Fitting an antibody to a DUF3303 protein

This site asks a binder to handle acidic and basic side chains lying close together on a helix, along with loops that mix prolines and leucines with polar groups. A residue that suits one neighbour can easily disagree with the next. The target is a DUF3303 domain-containing protein from Chloroflexota, possibly just one domain of it. All structures and binding outcomes here were computed, and none was measured.

Target sequence: MRFHIKGQHSPENCFSGHGLTSPVSNWPERCKELGIDFVAGGACNPEHSIFMLVETDDMDKITELVNPVLGRFVYEVTPVRAVV

Starting antibody Fv: VH: QVQLVQSGAEVKKPGSSVKVSCKASGGLFIYSHFSWVRQAPGQGLEWMGSISPLNGETNYAQKFQGRVTITADESTSTAYMELSSLRSEDTAVYYCARESVLYFAHWGQGTLVTVSS VL: DIQMTQSPSSVSASVGDRVTITCRASQGILNDLNWYQQKPGKAPKLLIYAASYLQSGVPSRFSGSGSGTDFTLTISSLQPEDFATYYCQQTYSYRTFGQGTKVEIK

Predicted complex (target, then binder):
């Protein structure tokens, strides 16, 4: 099953300016570790938001995926149908 | 699985530089974040800096800014840390660590660097 | 820089004891706090991430709690393999380790 995951953080909690690299470039590796298929991901810096498009049959893995940043991000997880 | 293998121990003179390598296997190198952490004898852990190989972005602890350079080579799946202007207090074990979104899930075996005159 | 202060610096304990280690941040760090275990001559090992989440393969006798500035690592029933040094690490702004807490045989 395919999921769209959108995360948004406050400007105060942005990784930039805090000596941290955005997790956007690390999500494919974490997905591999958890057995989740990473399809696509990106960031919208003006909105302080990130997204991922992933595939898994185990919803508990979606929770585990985002746990490291759950204190910084508000997440929306939406099941989606692949069109292409 | 993920494995990090570091270069061997080194003995250096004050004022010289050292470059430690960290060869990664079992993961997606360009989508991994790597950090370097050192530990002086009998002391605690000290974060030095990190790199994202995908875009080359680095972050350095202020204490090491200007002396440390962290690089990555995708073709060999290897991260490097170079520390210049070595002093005796730089004697430590240097670890590389591979992140899984902010935490250090996998560590290399450590590289002892001894700085003595 | 965010300073991380651990208490106690060392604890002497017996197998089966409950051990509690605290970590205080110099400013609020949300739940961006990890715990590592290190044995002599070995690399550190991740135990707890994001204050309270147990890393895969870590025994359930380890638990973490706290948010903001005050955090706790608890070992519910100390085992022989748990004699080690424990470090907290904040990842809110740069990365800073606590000074360590050594758990020793009584």
């Amino acid at each position: 099953m395919r999921f769209h995951i959108k995360g948004q953080h406050s400007p105060e909690n942005c990784f930039s300016g805090h000596g941290l690299t955005s997790p956007v470039s690390n999500w494919p590796e974490r997905c591999k570790e958890l057995g989740i298929d990473f399809v696509a991901g990106g960031a919208c810096n003006p909105e302080h938001s990130i997204f991922m498009l992933v595939e898994t049959d185990d919803m508990d893995k979606i929770t585990e995926l985002v746990n490291p940043v759950l204190g910084r991000f508000v997440y929306e997880v939406t099941p989606v149908r692949a069109v292409v | 699985q993920v494995q990090l293998v570091q270069s061997g121990a080194e003995v250096k003179k004050p004022g010289s530089s050292v470059k430690v390598s960290c060869k990664a296997s079992g993961g997606l190198f360009i989508y991994s974040h790597f950090s370097w952490v050192r530990q002086a004898p009998g002391q605690g852990l000290e974060w030095m800096g990190s790199i994202s190989p995908l875009n080359g972005e680095t972050n350095y602890a202020q204490k090491f800014q200007g002396r440390v350079t962290i690089t990555a080579d995708e073709s060999t799946s290897t991260a490097y840390m170079e520390l210049s202007s070595l002093r005796s207090e730089d004697t430590a074990v240097y670890y590389c660590a591979r992140e899984s979104v902010l935490y250090f899930a996998h560590w290399g075996q450590g590289t002892l660097v001894t700085v003595s005159s | 820089d965010i300073q991380m202060t651990q208490s106690p610096s060392s604890v002497s304990a017996s197998v089966g004891d409950r051990v509690t280690i605290t970590c205080r941040a110099s400013q609020g760090i949300l739940n961006d706090l990890n715990w590592y275990q290190q044995k002599p001559g070995k690399a550190p090992k991740l135990l707890i991430y994001a204050a309270s989440y147990l890393q895969s393969g870590v025994p359930s006798r380890f638990s973490g709690s706290g948010s903001g500035t005050d955090f706790t690592l608890t070992i519910s029933s100390l085992q022989p393999e748990d004699f080690a040094t424990y470090y907290c690490q904040q990842t809110y702004s740069y990365r800073t380790f606590g000074q360590g807490t050594k758990v020793e045989i009584k």

Binder residues carry HC or LC for the heavy or light chain, and unprefixed residues belong to the target. Numbering is sequential along each chain. Every round was built on, and compared with, the best design so far.

Round 1 made LC N31V/Y53F. The asparagine had grazed G71, and the tyrosine had rested on N67. The pair was expected to help and was kept. LC F53 now reached L70 too, while the valine stayed marginal. A less polar surface probably suited that leucine, though neither substitution was tested alone.

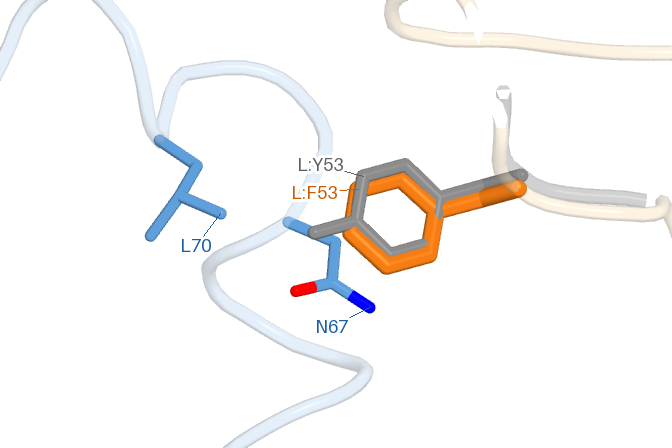
LC Y53F beside N67 and L70, with the old side chain gray, the new one orange and target residues blue. Each close-up shows one of several predicted models, with close polar atoms joined by dashes; the discussion ignores those that don't recur across predictions.

Round 2 combined HC G27D/L28Q with LC Y49P. The glycine had skimmed E29 and K32, the leucine had covered P28 and K32 with a backbone hydrogen bond to E29, and the tyrosine had lain against N67 and P68. The calculation strongly disfavored this variant. The aspartate paired with K32, but the glutamine kept only K32 and the proline made no stable contact. The lost packing on both target prolines plausibly outweighed the salt bridge.

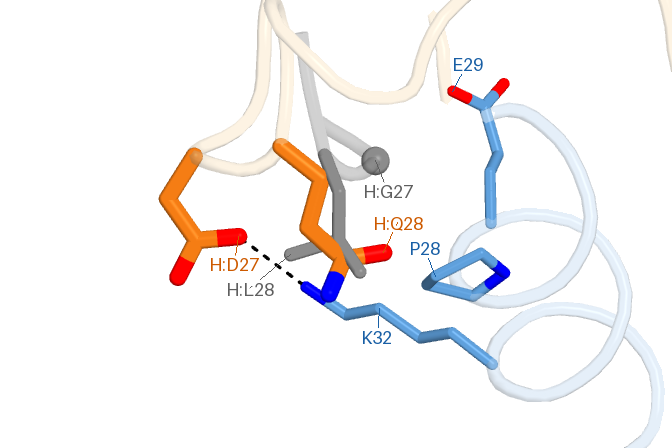
HC G27D/L28Q with P28, E29 and K32.

Round 3 tried LC Y92H/R95K. The tyrosine had hydrogen-bonded to N13 and packed on H18 and R72, and the arginine had touched L20. This was a poorer predicted binder. Lysine still met L20, but histidine retained only the backbone bond to R72, suggesting that the shorter ring could not span the same partners.

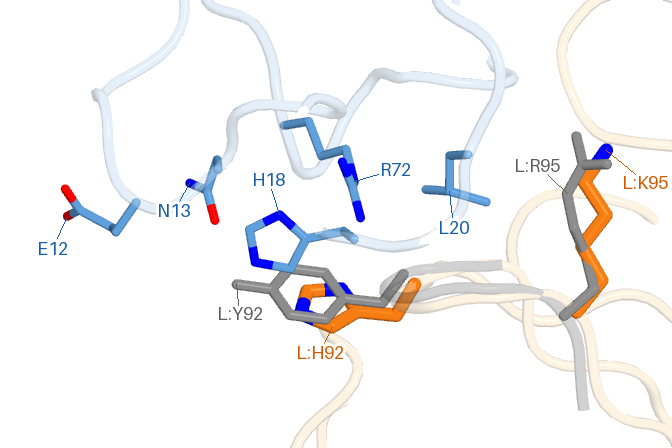
LC Y92H/R95K with N13, H18, L20 and R72.

Round 4 introduced HC S52A and LC D32Q/Y94T. The serine had hydrogen-bonded to S25, the aspartate had formed a salt bridge with R72, and the tyrosine had covered H18 and G19. The calculation favored the set, which was carried forward. Glutamine both bonded to and packed on R72, threonine preserved the backbone bond to H18, and alanine made little contact. Elsewhere HC S50 bonded to T21 and LC V31 reached L70, so a subtle reseating may have paid for the losses.

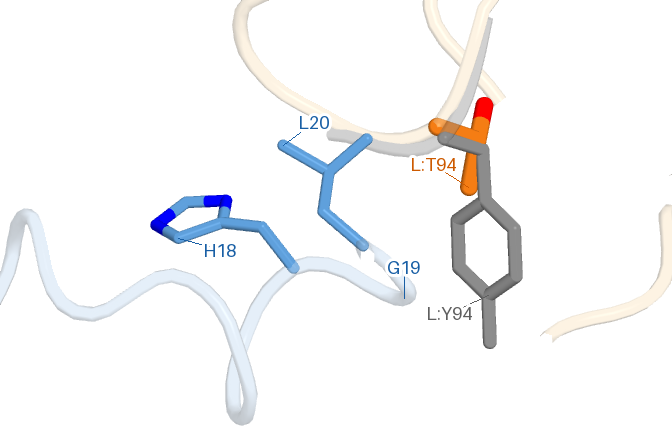
LC Y94T with H18, G19 and L20.

In round 5 the substitutions were HC S32R/Y103N and LC Y49F. The serine had brushed N26 and E29, HC Y103 had bonded to R30 and packed on R30 and P68, and LC Y49 had touched N67 and P68. They were expected to hurt badly. Arginine paired with E29 and phenylalanine kept the old packing, but asparagine, probably too short, lost the target. HC L28 also left P28 and K32.

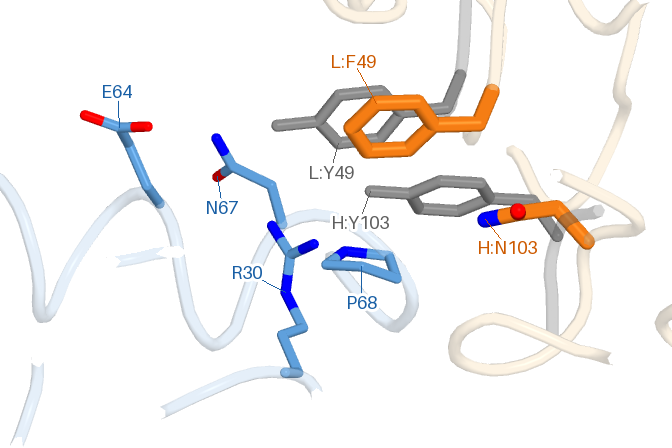
HC Y103N and LC Y49F with R30, N67 and P68.

Round 6 made HC T58S/E99D and LC Q32L. The threonine had lightly touched T21, the glutamate had grazed N26 and E29, and the glutamine had held R72. Predicted binding was much poorer. No reliable pose emerged, so contacts cannot explain it, although a leucine side chain cannot accept a hydrogen bond from arginine.

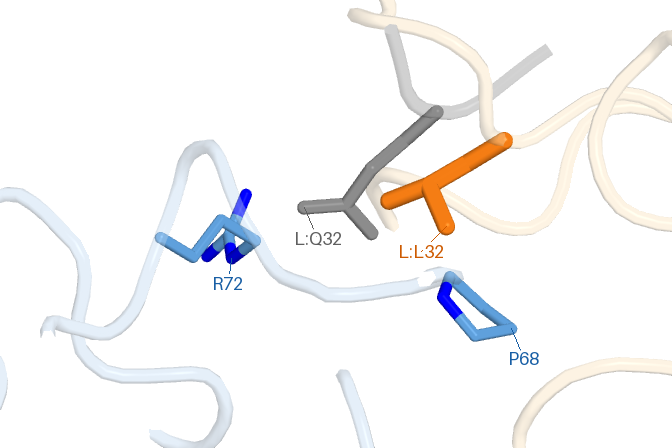
LC Q32L with P68 and R72.

Round 7 paired HC Y31T/E99D. The tyrosine had packed on P28 and bonded through its backbone to N26, while the glutamate was peripheral. The pair was heavily disfavored by the calculation. Threonine only brushed S25, aspartate had no lasting contact, and HC L28 slipped off P28. Uncovering that proline is a likely cost, but HC E99D, shared with round 6, may have contributed.

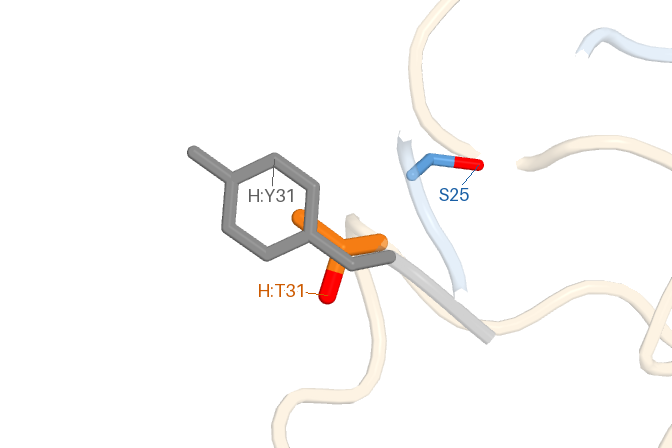
HC Y31T near S25, with the old binder laid onto the new pose.

Round 8 brought HC S100T and LC L30Y/S93R. HC S100 had hydrogen-bonded to R30 and E33, the leucine had leaned on R72, and LC S93 had bonded to H18. The result was a far poorer predicted binder, with no dependable placement. All three replacements were larger, so crowding is possible but unconfirmed.

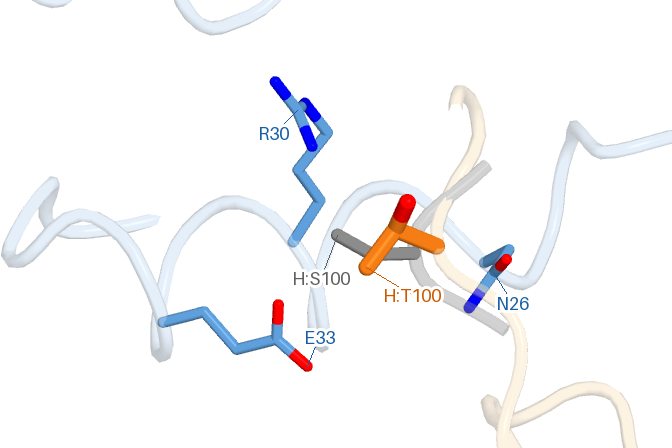
HC S100T with N26, R30 and E33, the variant laid onto the earlier design's pose.

Round 9 tested HC S100R/V101L and LC F53H. The serine had bonded to R30 and E33, the valine had nestled among P23, N26, W27, R30 and P68, and the phenylalanine had covered N67 and L70. The calculation went strongly against it. Arginine bridged E29 and E33 but gave up the bonds to R30, and leucine kept valine's partners. Histidine bonded to N67, while both it and LC V31 lost L70. The new polar contacts apparently could not replace the old fit.

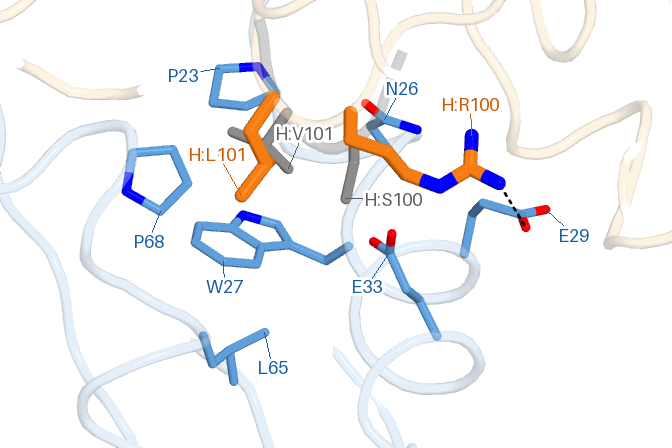
HC S100R/V101L with N26, W27, E29, E33 and P68.

Round 10 made HC L28Y/V101F, replacing the leucine on P28 and K32 and the valine in the pocket by W27. This was expected to hurt. Tyrosine retained leucine's contacts, while phenylalanine traded packing on N26 for V69, and LC Y49 left N67. The ring may have been too bulky for the pocket.

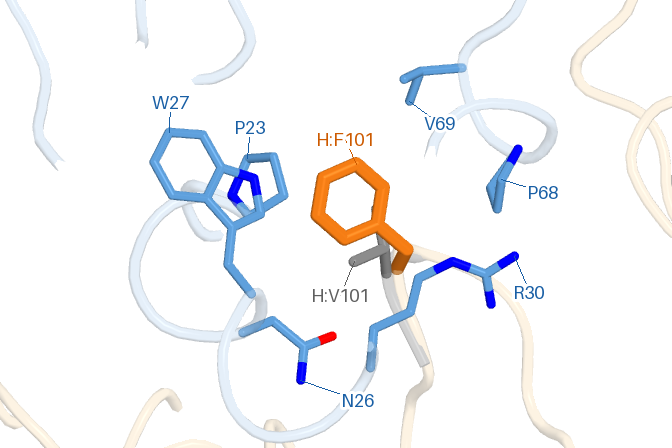
HC V101F with P23, N26, W27, R30, P68 and V69.

Round 11 combined HC Y31N/V101L with LC L30T. The old residues had packed on P28, the W27 pocket and R72, respectively. The calculation disfavored the combination. Asparagine kept P28 and added a bond to the S25 backbone, leucine lost P23, and threonine shifted to G71. With LC V31 also leaving L70, thinner nonpolar packing is a reasonable explanation.

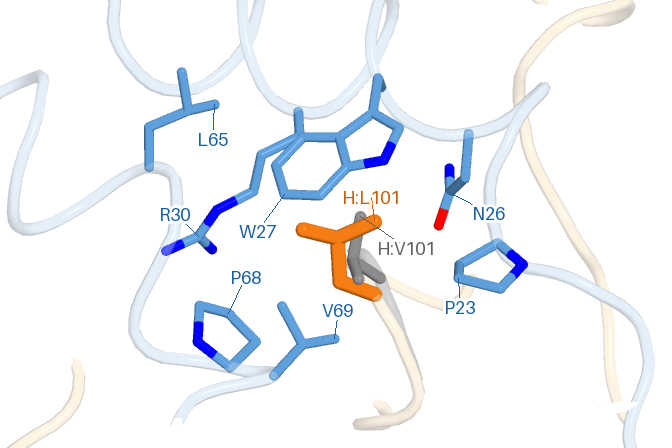
HC V101L with P23, N26, W27, R30 and P68.

Round 12 tried HC L102N and LC Y49T/A50M. The leucine had sat on F15, the tyrosine on N67 and P68, and the alanine just within reach of those two. Binding was expected to suffer greatly. The complex had no trustworthy pose, so it is only a guess that removing two large hydrophobic contacts was responsible.

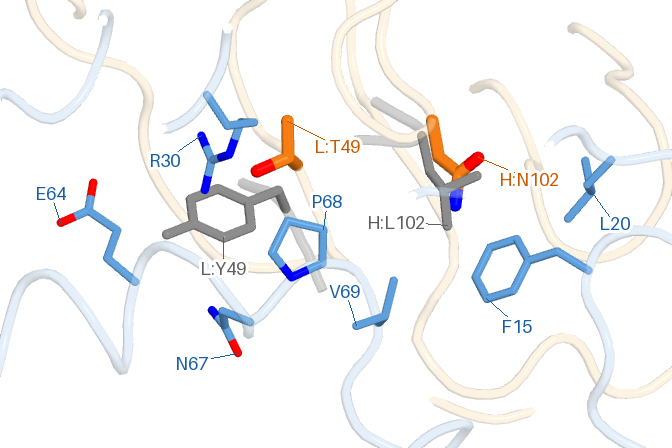
HC L102N and LC Y49T with F15, N67 and P68.

Round 13 made HC N55D/Y103R and LC R95Y. The asparagine had no steady partner, the tyrosine had engaged R30 and P68, and the arginine had touched L20. This better predicted binder became the best design so far. HC R103 kept P68 and formed a salt bridge with E33, despite approaching the like-charged R30. LC Y95 packed on L20, the aspartate stayed free, and LC Y49 gained a hydrogen bond to R30. Arginine's reach, which asparagine lacked in round 5, may have helped, but the credit cannot be separated.

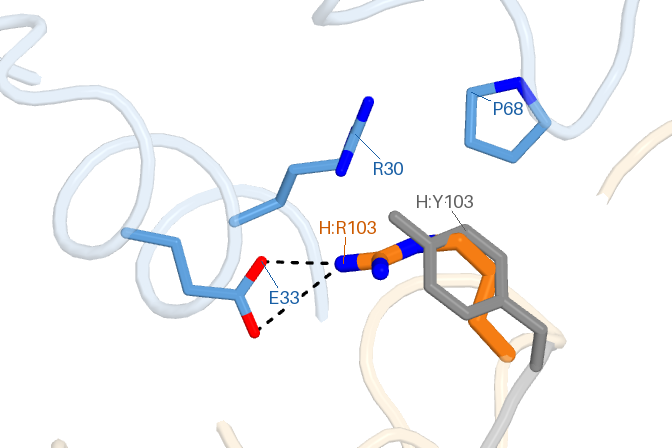
HC Y103R with R30, E33 and P68.

Round 14 paired HC L28F with LC Y49R. The leucine had covered P28 and K32, and the tyrosine had bonded to R30 while packing on N67 and P68. The calculation sharply disfavored the pair. Phenylalanine kept its partners and added packing on E29. Arginine reached E64 but abandoned the tyrosine's packing and sat near R30, probably adding repulsion where HC R103 already supplied positive charge.

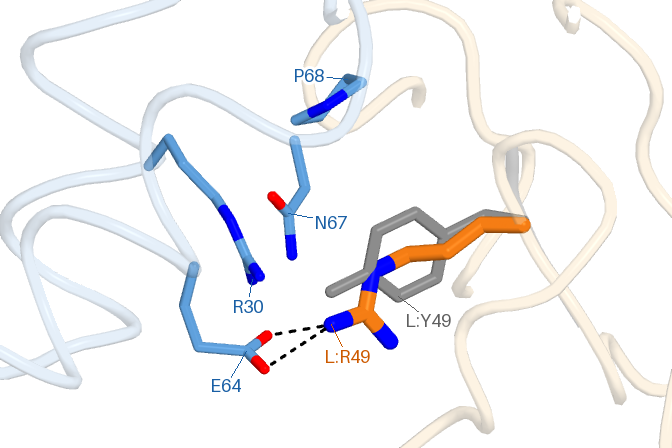
LC Y49R with R30, E64, N67 and P68.

Round 15 made HC Y31L and LC F53Y, at residues that had packed on P28 and on N67 and L70, respectively. They were expected to hurt considerably. Both retained those contacts, and leucine added S25. However, HC L28 lost P28 and K32, and HC L54 lost S25, hinting that the smaller side chain unsettled its neighbours.

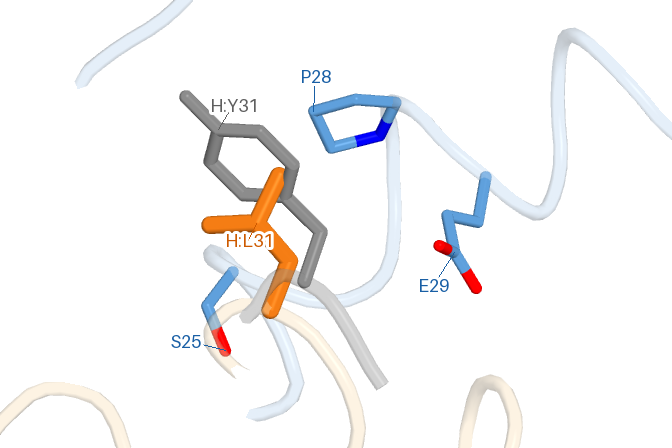
HC Y31L with S25, P28 and E29.

Round 16 tested HC L54F and LC A50K/Y95L, whose original residues had touched S25, P68 and L20, respectively. The variant was a much poorer predicted binder. All three contacts survived, and lysine added hydrogen bonds to N67 and the L70 backbone. Bonds from HC N59 to T21 and LC Y49 to R30 disappeared, as did LC V31's packing on L70, but the contacts do not clearly explain so large a drop.

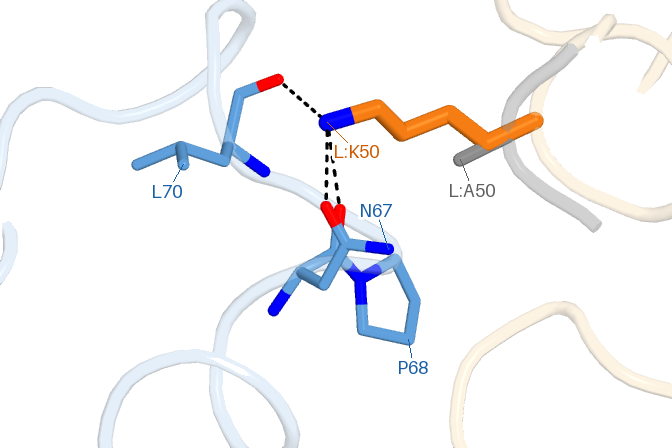
LC A50K with N67, P68 and L70.

The best design overall came from round 13, carrying HC S52A/N55D/Y103R and LC N31V/D32Q/Y53F/Y94T/R95Y. It was a far better predicted binder than the start, with a confidently modelled interface.

Final Fv: VH: QVQLVQSGAEVKKPGSSVKVSCKASGGLFIYSHFSWVRQAPGQGLEWMGSIAPLDGETNYAQKFQGRVTITADESTSTAYMELSSLRSEDTAVYYCARESVLRFAHWGQGTLVTVSS VL: DIQMTQSPSSVSASVGDRVTITCRASQGILVQLNWYQQKPGKAPKLLIYAASFLQSGVPSRFSGSGSGTDFTLTISSLQPEDFATYYCQQTYSTYTFGQGTKVEIK

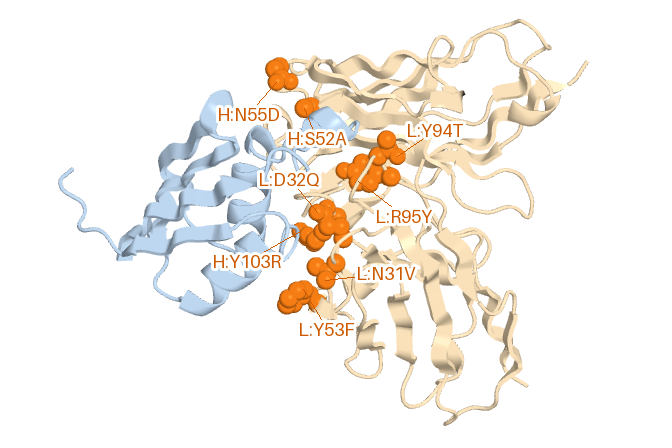
The final complex, with the target pale blue, the binder pale orange and side chains changed from the start as orange spheres.

Because substitutions came in groups, the lessons for single positions remain inferences. At the centre, the predictions favor compact valine at HC 101 against W27 and P68, with serine at HC 100 near E33 and leucine at HC 102 on F15. They favor covering P28 with HC L28 and HC Y31, and meeting N67, P68 and L70 with LC Y49, LC F53 and the small LC V31 and LC A50. R72 appears suited to a polar partner such as LC Q32, flanked by LC L30 and LC Y92, while H18 takes a backbone bond from LC 94. A long side chain at HC 103 can cover P68, and arginine there also reaches E33.

The predictions argue against enlarging HC 101, shrinking the tyrosines at HC 31, LC 49 and LC 92, or adding another positive charge beside R30. New salt bridges repeatedly appeared in disfavored designs that had lost existing packing, so the calculation seems to favor added charge only where that packing largely survives.